Engineer: What surface does the binder cover on this NADH-quinone oxidoreductase protein from Thermotogota?
The target is MSPEDREREFLDDLKEKIKILSAKKRRIYFRVEPENIVEVAGYLFEKGLRLSTISALENYEGFELVYHFSDDGTGKYYCPKVFVPIDDPKVPTIANIIAGAKWIEREIGELFGLTFVKHPSPKPLLLEDNPEIPKTPLRVKRREHE
The starting minibinder, 75 residues long, is QDDPLDPEEVYAIINQARKKVELLTKKLGGNKEFADKGYALLRQFEKDAKANPVPDHLFGSHHGFKAKLDALAAQ

Predicted starting complex, target first:
């Protein structure tokens, strides 16, 4: 199956859940409503795509989340974009179906104040429970009398 | 080969990386050694994020910005 045929298959299968925003040389961005992200992400993962990261950008209306799914065999990225309103900053977790999302969702939640609903490990990540950080973090010098 | 990230995405991932350095610096009590080394890692990440083509390791867990920053914070 050619890269073009594979792309066409994915877009056709998802057509009722996505709206194409832009198609670049190796990246396709598409709008996904928050209630559909688990299904869309699950589809891409089952097709063998790897979740490389999730990015977030805040503005006064809310947060734009971009999920970066890499098709490593073709070098293409499939990037769902999900908008999360500032006054209700909640989005379904995909970490229950894609274990690789677990740590990046905790990080984004902590950095931006987002809630990933039903996240398997929702507590703050940075420094405390990250398995990539040894259990003995840097000692903090306190300036208690400045 | 012409394969850059979209400019809005470059801004988003650099901003996210900066927030992580700032938050970790705060959690480490404003530790100057961490902050200096963390911002050095951030500068390299910014270079990588703007590259054409973008490096495959940009989001890598073992050799990328995240892994190096987390390891630094653990010292």
């Amino acid at each position: 199956m050619s890269p073009e045929d594979r792309e066409r298959e994915f877009l056709d299968d998802l057509k009722e859940k996505i709206k194409i925003l832009s198609a670049k040389k190796r990246r396709i961005y598409f709008r996904v409503e928050p209630e559909n992200i688990v299904e869309v992400a699950g589809y891409l993962f089952e097709k063998g795509l790897r979740l490389s990261t999730i990015s977030a950008l805040e503005n006064y209306e809310g947060f734009e989340l971009v999920y970066h799914f890499s098709d490593d065999g073709t070098g293409k990225y499939y990037c769902p974009k999900v908008f999360v309103p500032i006054d209700d900053p909640k989005v379904p977790t995909i970490a229950n179906i894609i274990a690789g999302a677990k740590w990046i969702e905790r990080e984004i939640g902590e950095l931006f104040g987002l809630t990933f609903v039903k996240h398997p490990s929702p507590k703050p990540l940075l420094l405390e429970d990250n398995p990539e950080i040894p259990k003995t973090p840097l000692r903090v010098k306190r300036r208690e009398h400045e | 080969q012409d394969d850059p990230l979209d400019p809005e995405e470059v801004y988003a991932i650099i901003n996210q990386a900066r927030k992580k350095v700032e938050l970790l610096t705060k959690k480490l009590g404003g530790n100057k050694e961490f902050a200096d080394k963390g911002y050095a890692l951030l500068r390299q990440f910014e270079k990588d994020a703007k590259a054409n083509p973008v490096p495959d390791h940009l989001f890598g867990s073992h050799h990328g910005f995240k892994a190096k920053l987390d390891a630094l914070a653990a010292q």

Analyst: It covers several strands, a neighbouring helix and flanking loops, mostly using its first helix. All structures and effects here come from a model, so they are plausible but untested.

Engineer: Taking that design as the baseline, the first mutant has Gln1Arg and Lys19His. Gln1 grazes target Lys25, while Lys19 salt-bridges target Glu58 and rests on Phe112. Will these let the binder engage more strongly?

Analyst: No, less strongly, the model predicts. Arg1 still only grazes Lys25, and the binder shifts. His19 lies against target Leu111 and Phe112, perhaps too little compensation for the lost salt bridge.

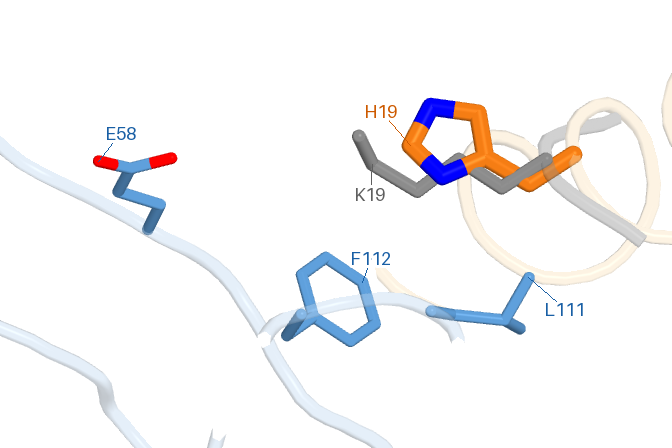
Lys19His near target Glu58, Leu111 and Phe112, with the old side chain gray, the new orange and target residues blue. In every panel, a dashed line is a polar contact in that particular model; a bond that most other predictions lack is treated as absent in the text.

Engineer: Rate Glu9Tyr with Leu72Phe for affinity. Glu9 hydrogen-bonds to target Ser55 and His68; Leu72 has no lasting contact.

Analyst: Negative, most likely. Tyr9 leans on target Arg27 and His68 without those hydrogen bonds, a plausible cost. Phe72 stays unengaged.

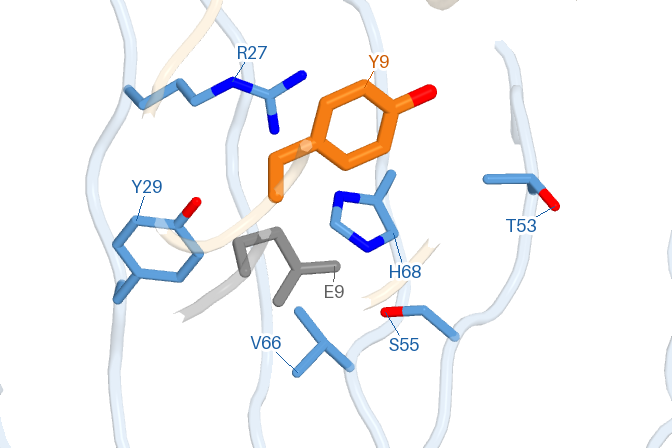
Glu9Tyr among target Arg27, Ser55 and His68.

Engineer: So if I introduce Glu9Leu and Leu72Tyr at those same positions, does binding go down?

Analyst: Yes, it is predicted to drop. The binder shifts, and Tyr72 finds no steady partner. Leu9 touches target His68 but cannot hydrogen-bond, again suggesting that polar contacts matter here.

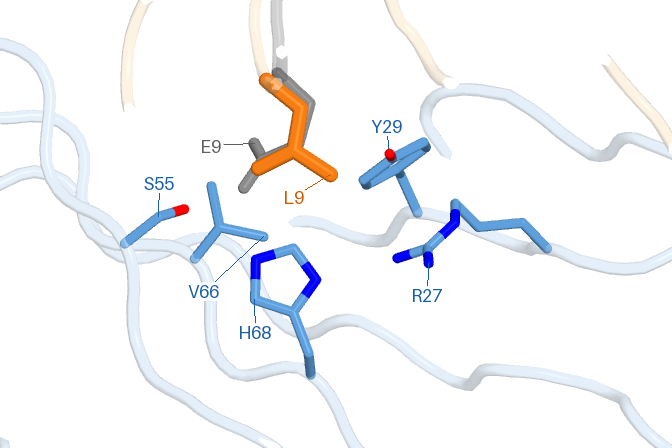
Glu9Leu beside target Ser55 and His68.

Engineer: Asp3 touches target Arg26 and salt-bridges Arg27; Lys19 still meets Glu58 and Phe112. Is binding lower or higher after Asp3Ala and Lys19Val?

Analyst: Much lower, by prediction. Ala3 loses its partners, Val19 only brushes target Leu111, and the binder moves. Shortening both probably removes two salt bridges with little in return.

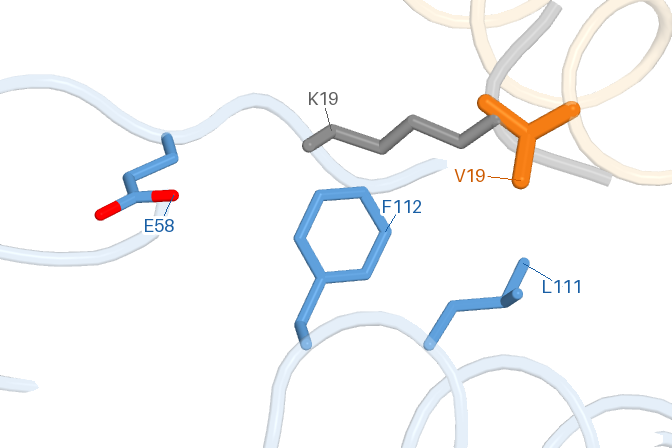
Lys19Val near target Glu58, Leu111 and Phe112.

Engineer: Asp6 salt-bridges target Lys24, and Lys66 skims target Glu107. Do Asp6Asn and Lys66Glu make a better binder?

Analyst: No, it's predicted to be about the same, so the baseline stays. Asn6 only grazes target Lys24 and Tyr29, and Glu66 puts like charge near Glu107. The contacts don't explain this tolerance.

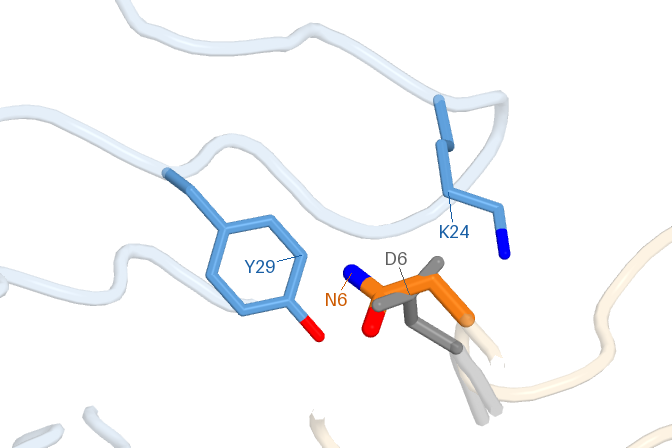
Asp6Asn beside target Lys24 and Tyr29.

Engineer: Will Lys19Leu and Lys66Ser, again replacing the lysines by target Glu58 and Glu107, strengthen engagement?

Analyst: Yes, in the model, and this becomes the baseline. Leu19 keeps the contact with target Phe112, and Ser66 hydrogen-bonds to Glu107. The Glu58 salt bridge seems dispensable, with leucine suiting the aromatic surface, though either substitution could supply the gain.

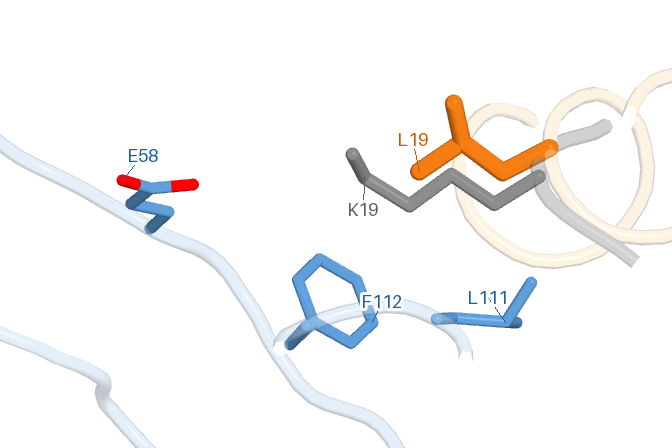
Lys19Leu near target Glu58, Leu111 and Phe112.

Engineer: Rate Gln16Asn with Gly29Tyr. Gln16 hydrogen-bonds to the target backbone at Ile54 and Ala56 and touches Ser55 and Phe112; Gly29 has no stable partner.

Analyst: Negative, most likely. Asn16 retains Ala56 and Phe112 but, one carbon shorter, apparently cannot reach Ile54. Tyr29 of the binder gains no contact, and losing a loop glycine could also hurt.

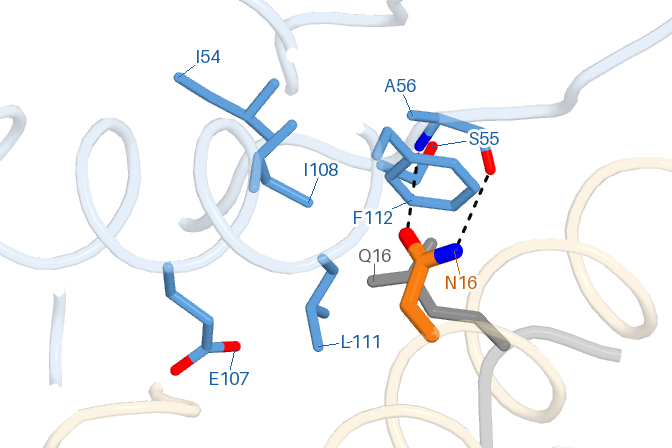
Gln16Asn beside target Ile54, Ala56 and Phe112.

Engineer: In this baseline, neither Asp3 nor Gly64 contacts the target steadily. If I introduce Asp3Glu and Gly64Glu, does binding go down?

Analyst: No, predicted binding goes up, and both carry forward. Glu3 lies against target Lys24 and Arg27 and hydrogen-bonds to Arg26's backbone and to Arg27. The binder shifts, bringing its Pro55 and Phe59 onto target Tyr77. Extra reach may help Glu3, while Glu64, still without a partner, might steady its helix.

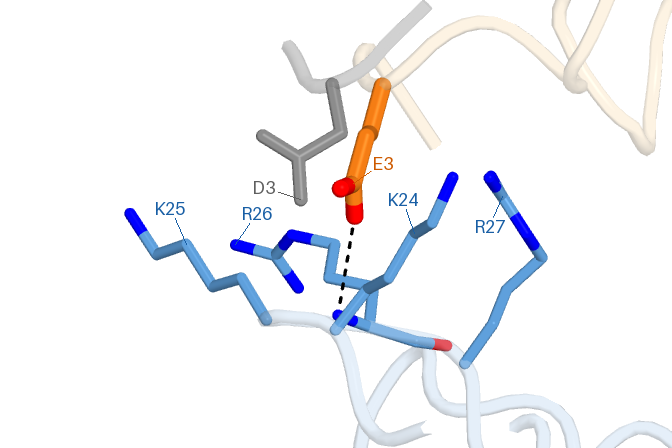
Asp3Glu near target Lys24, Arg26 and Arg27, with the old binder superimposed on the new pose.

Engineer: Leu5 rests on target Arg27, Pro55 on Tyr77, and Phe59 on Ser52, Thr53, His68 and Tyr77. Is binding lower or higher after Leu5Phe, Pro55Lys and Phe59Tyr?

Analyst: Lower, the model suggests. All three keep their partners, and Tyr59 adds a hydrogen bond to His68. Binder Glu9 loses its current hydrogen bond to target Tyr29, but the cause of the decline is unclear.

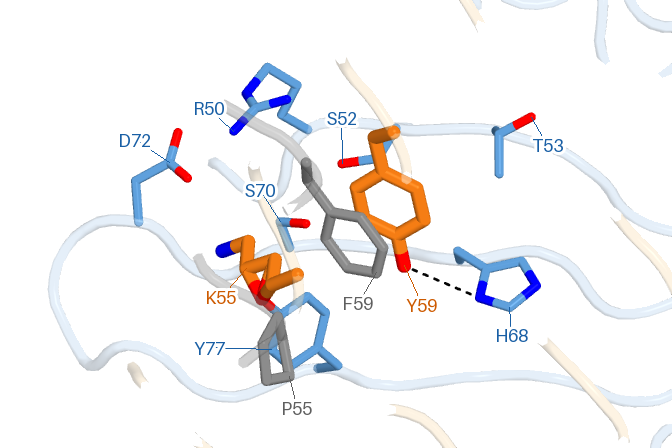
Phe59Tyr and Pro55Lys near target Thr53, His68 and Tyr77.

Engineer: Do Glu9Leu, Lys20Ile and Phe59Val make a better binder? Glu9 bonds to target Tyr29, Lys20 salt-bridges Glu107, and Phe59 covers those four strand residues.

Analyst: No, a far worse one, by prediction. Ile20 touches target Glu107, Leu111 and Leu126, but Leu9 trades its hydrogen bond for contact with His68, and Val59 reaches only Ser52 and Thr53. Losing both a polar contact and the ring's coverage probably hurts.

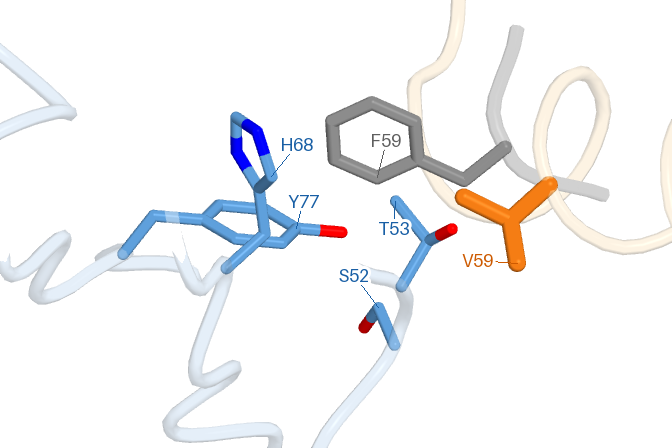
Phe59Val near target Ser52, Thr53, His68 and Tyr77.

Engineer: Asp2 salt-bridges target Arg26, Glu3 holds Arg26 and Arg27, and Leu19 rests on Leu111 and Phe112. Will Asp2Ser, Glu3His and Leu19Phe strengthen engagement?

Analyst: No, expected strength is about the same, and the baseline stands. Ser2 lets go, His3 hydrogen-bonds to Arg26, and Phe19 keeps leucine's partners. Binder Glu9 switches its hydrogen bond to target Ser55. Replacement contacts may offset the losses.

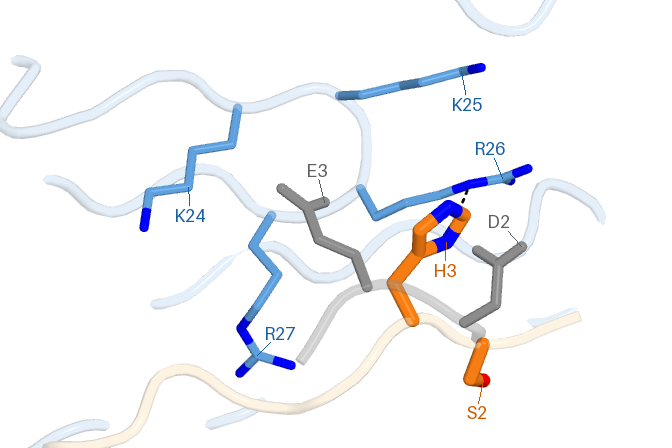
Glu3His and Asp2Ser near target Arg26 and Arg27.

Engineer: Rate Ile13Phe, Lys20Leu and Asp70Tyr together. Ile13 touches target Ser55, Lys20 pairs with Glu107, and Asp70 has no regular partner.

Analyst: Positive, most likely, making this the baseline. The binder shifts, Phe13 spans target Thr53 and Ser55, and Leu20 lies on Glu107 and Leu111. Tyr70 rests on target Trp103 and hydrogen-bonds to it and Glu107. Broader packing plausibly outweighs the lost salt bridge, with tyrosine giving Glu107 another polar partner.

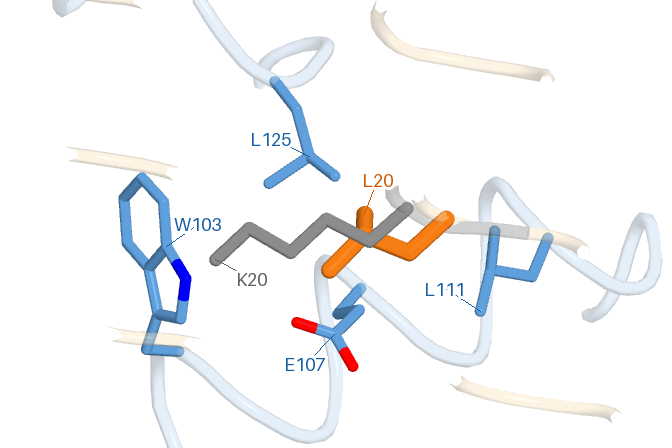
Lys20Leu near target Trp103, Glu107 and Leu111.

Engineer: Asp6 pairs with target Lys24, Leu23 touches Glu110 and Leu111, and Tyr70 has those two hydrogen bonds. With Asp6Tyr, Leu23Phe and Tyr70Trp, does binding go down?

Analyst: Yes, the model expects a drop. Tyr6 meets target Lys24 and Tyr29 without a salt bridge, and Phe23 keeps its partners. Trp70 reaches target Leu125 and Ile133 but loses the hydrogen bond to Trp103. The added bulk may drive the accompanying shift, in which binder Lys27 loses its salt bridge to target Glu110.

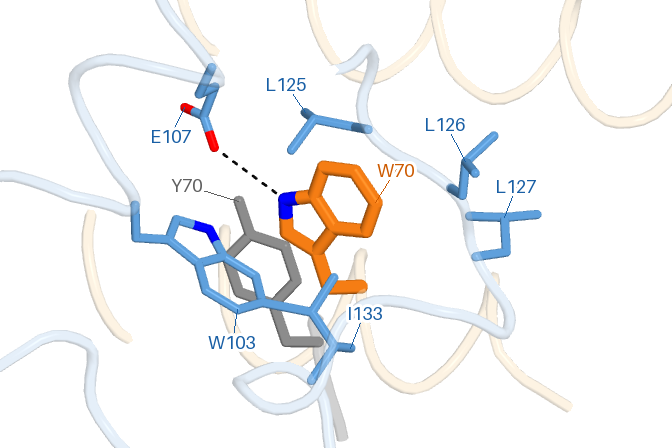
Tyr70Trp near target Trp103, Glu107, Leu125 and Ile133.

Engineer: Glu9 bonds to and rests on target Tyr29; Leu19 covers Leu111 and Phe112. Is binding lower or higher after Glu9Asn and Leu19Val?

Analyst: Lower, as modelled. Asn9 keeps the hydrogen bond but not the packing, Val19 misses Phe112, and the binder shifts. Both replacements may be too short.

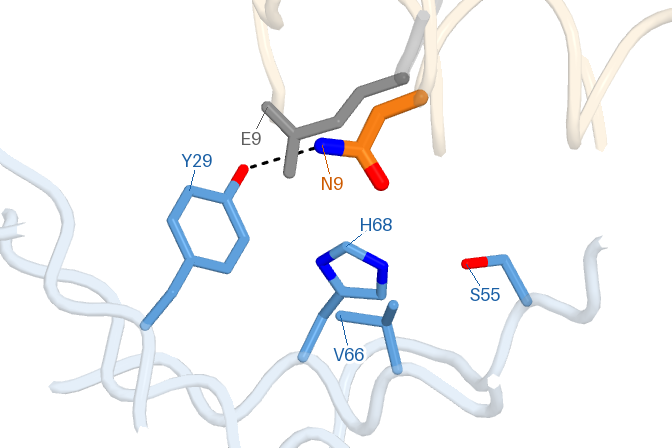
Glu9Asn near target Tyr29, Ser55 and His68.

Engineer: Gln1 skims target Lys25 and Arg26, Pro4's backbone bonds to Arg27, and Leu28 has no steady contact. Do Gln1Leu, Pro4Tyr and Leu28Ile make a better binder?

Analyst: No, it's essentially no different in the prediction, so they aren't kept. Leu1 and Ile28 stay unengaged, and Tyr4 preserves the backbone bond, which presumably needs no particular side chain.

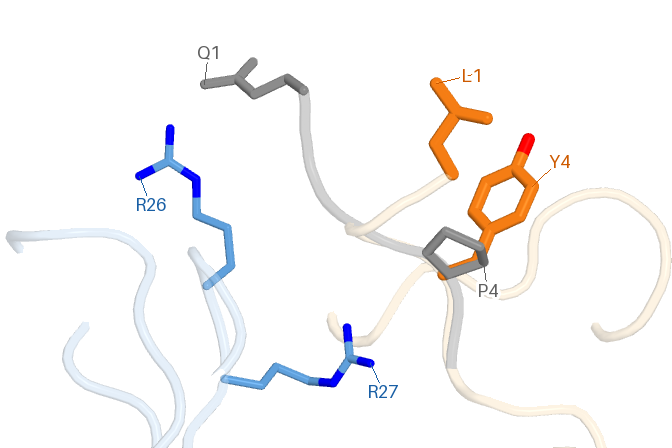
Pro4Tyr and Gln1Leu near target Arg26 and Arg27.

Engineer: Glu9 still holds target Tyr29, and Leu24 touches target Leu126. Will Glu9Met and Leu24Ala strengthen engagement?

Analyst: No, predicted binding is far weaker. The model cannot place this mutant reliably, so its contacts are unknown. Giving up a hydrogen bond and a hydrophobic contact together is a possible explanation.

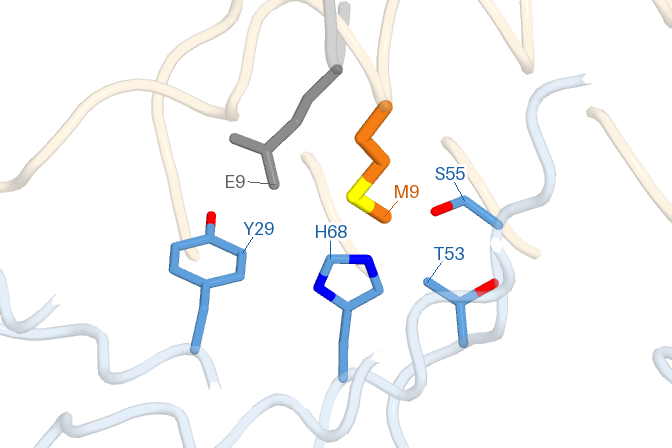
Glu9Met near target Tyr29, Ser55 and His68, with the mutant superimposed on the earlier design's pose.

Engineer: Which design comes out best?

Analyst: The one carrying Asp3Glu, Ile13Phe, Lys19Leu, Lys20Leu, Gly64Glu, Lys66Ser and Asp70Tyr, predicted to bind far better than the start.
Its sequence is QDEPLDPEEVYAFINQARLLVELLTKKLGGNKEFADKGYALLRQFEKDAKANPVPDHLFGSHHEFSAKLYALAAQ

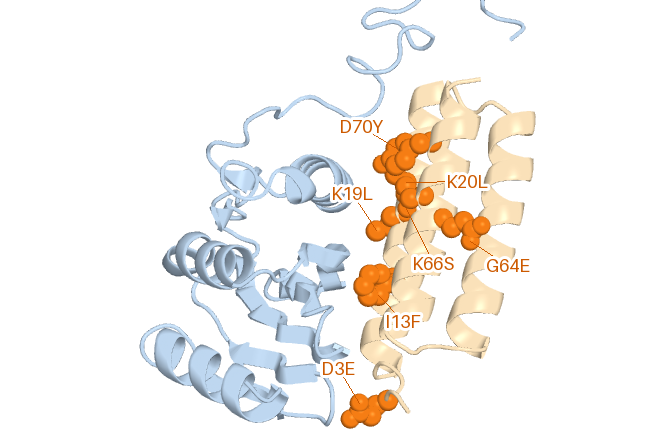
The final complex, target pale blue and binder pale orange, with substituted side chains as orange spheres.

Engineer: What does this target want from a binder?

Analyst: Substitutions came in groups, so individual credit is uncertain. Along the target helix, the predictions favor leucines at binder positions 19, 20 and 23 against Leu111 and its neighbours, with Tyr70 meeting target Trp103 and Glu107. Binder Leu24 covers target Leu126, and binder Lys27 pairs with Glu110.

Over the strands, they favor phenylalanine at binder positions 13 and 59, and the reach of Gln16 and Glu9 for hydrogen bonding. An acidic binder tail suits the target's basic Lys24, Arg26 and Arg27, though it tolerates some change.

They disfavor mutants that replace Glu9, shorten position 16, put valine at 19 or 59, or enlarge 6, 23 and 70 together.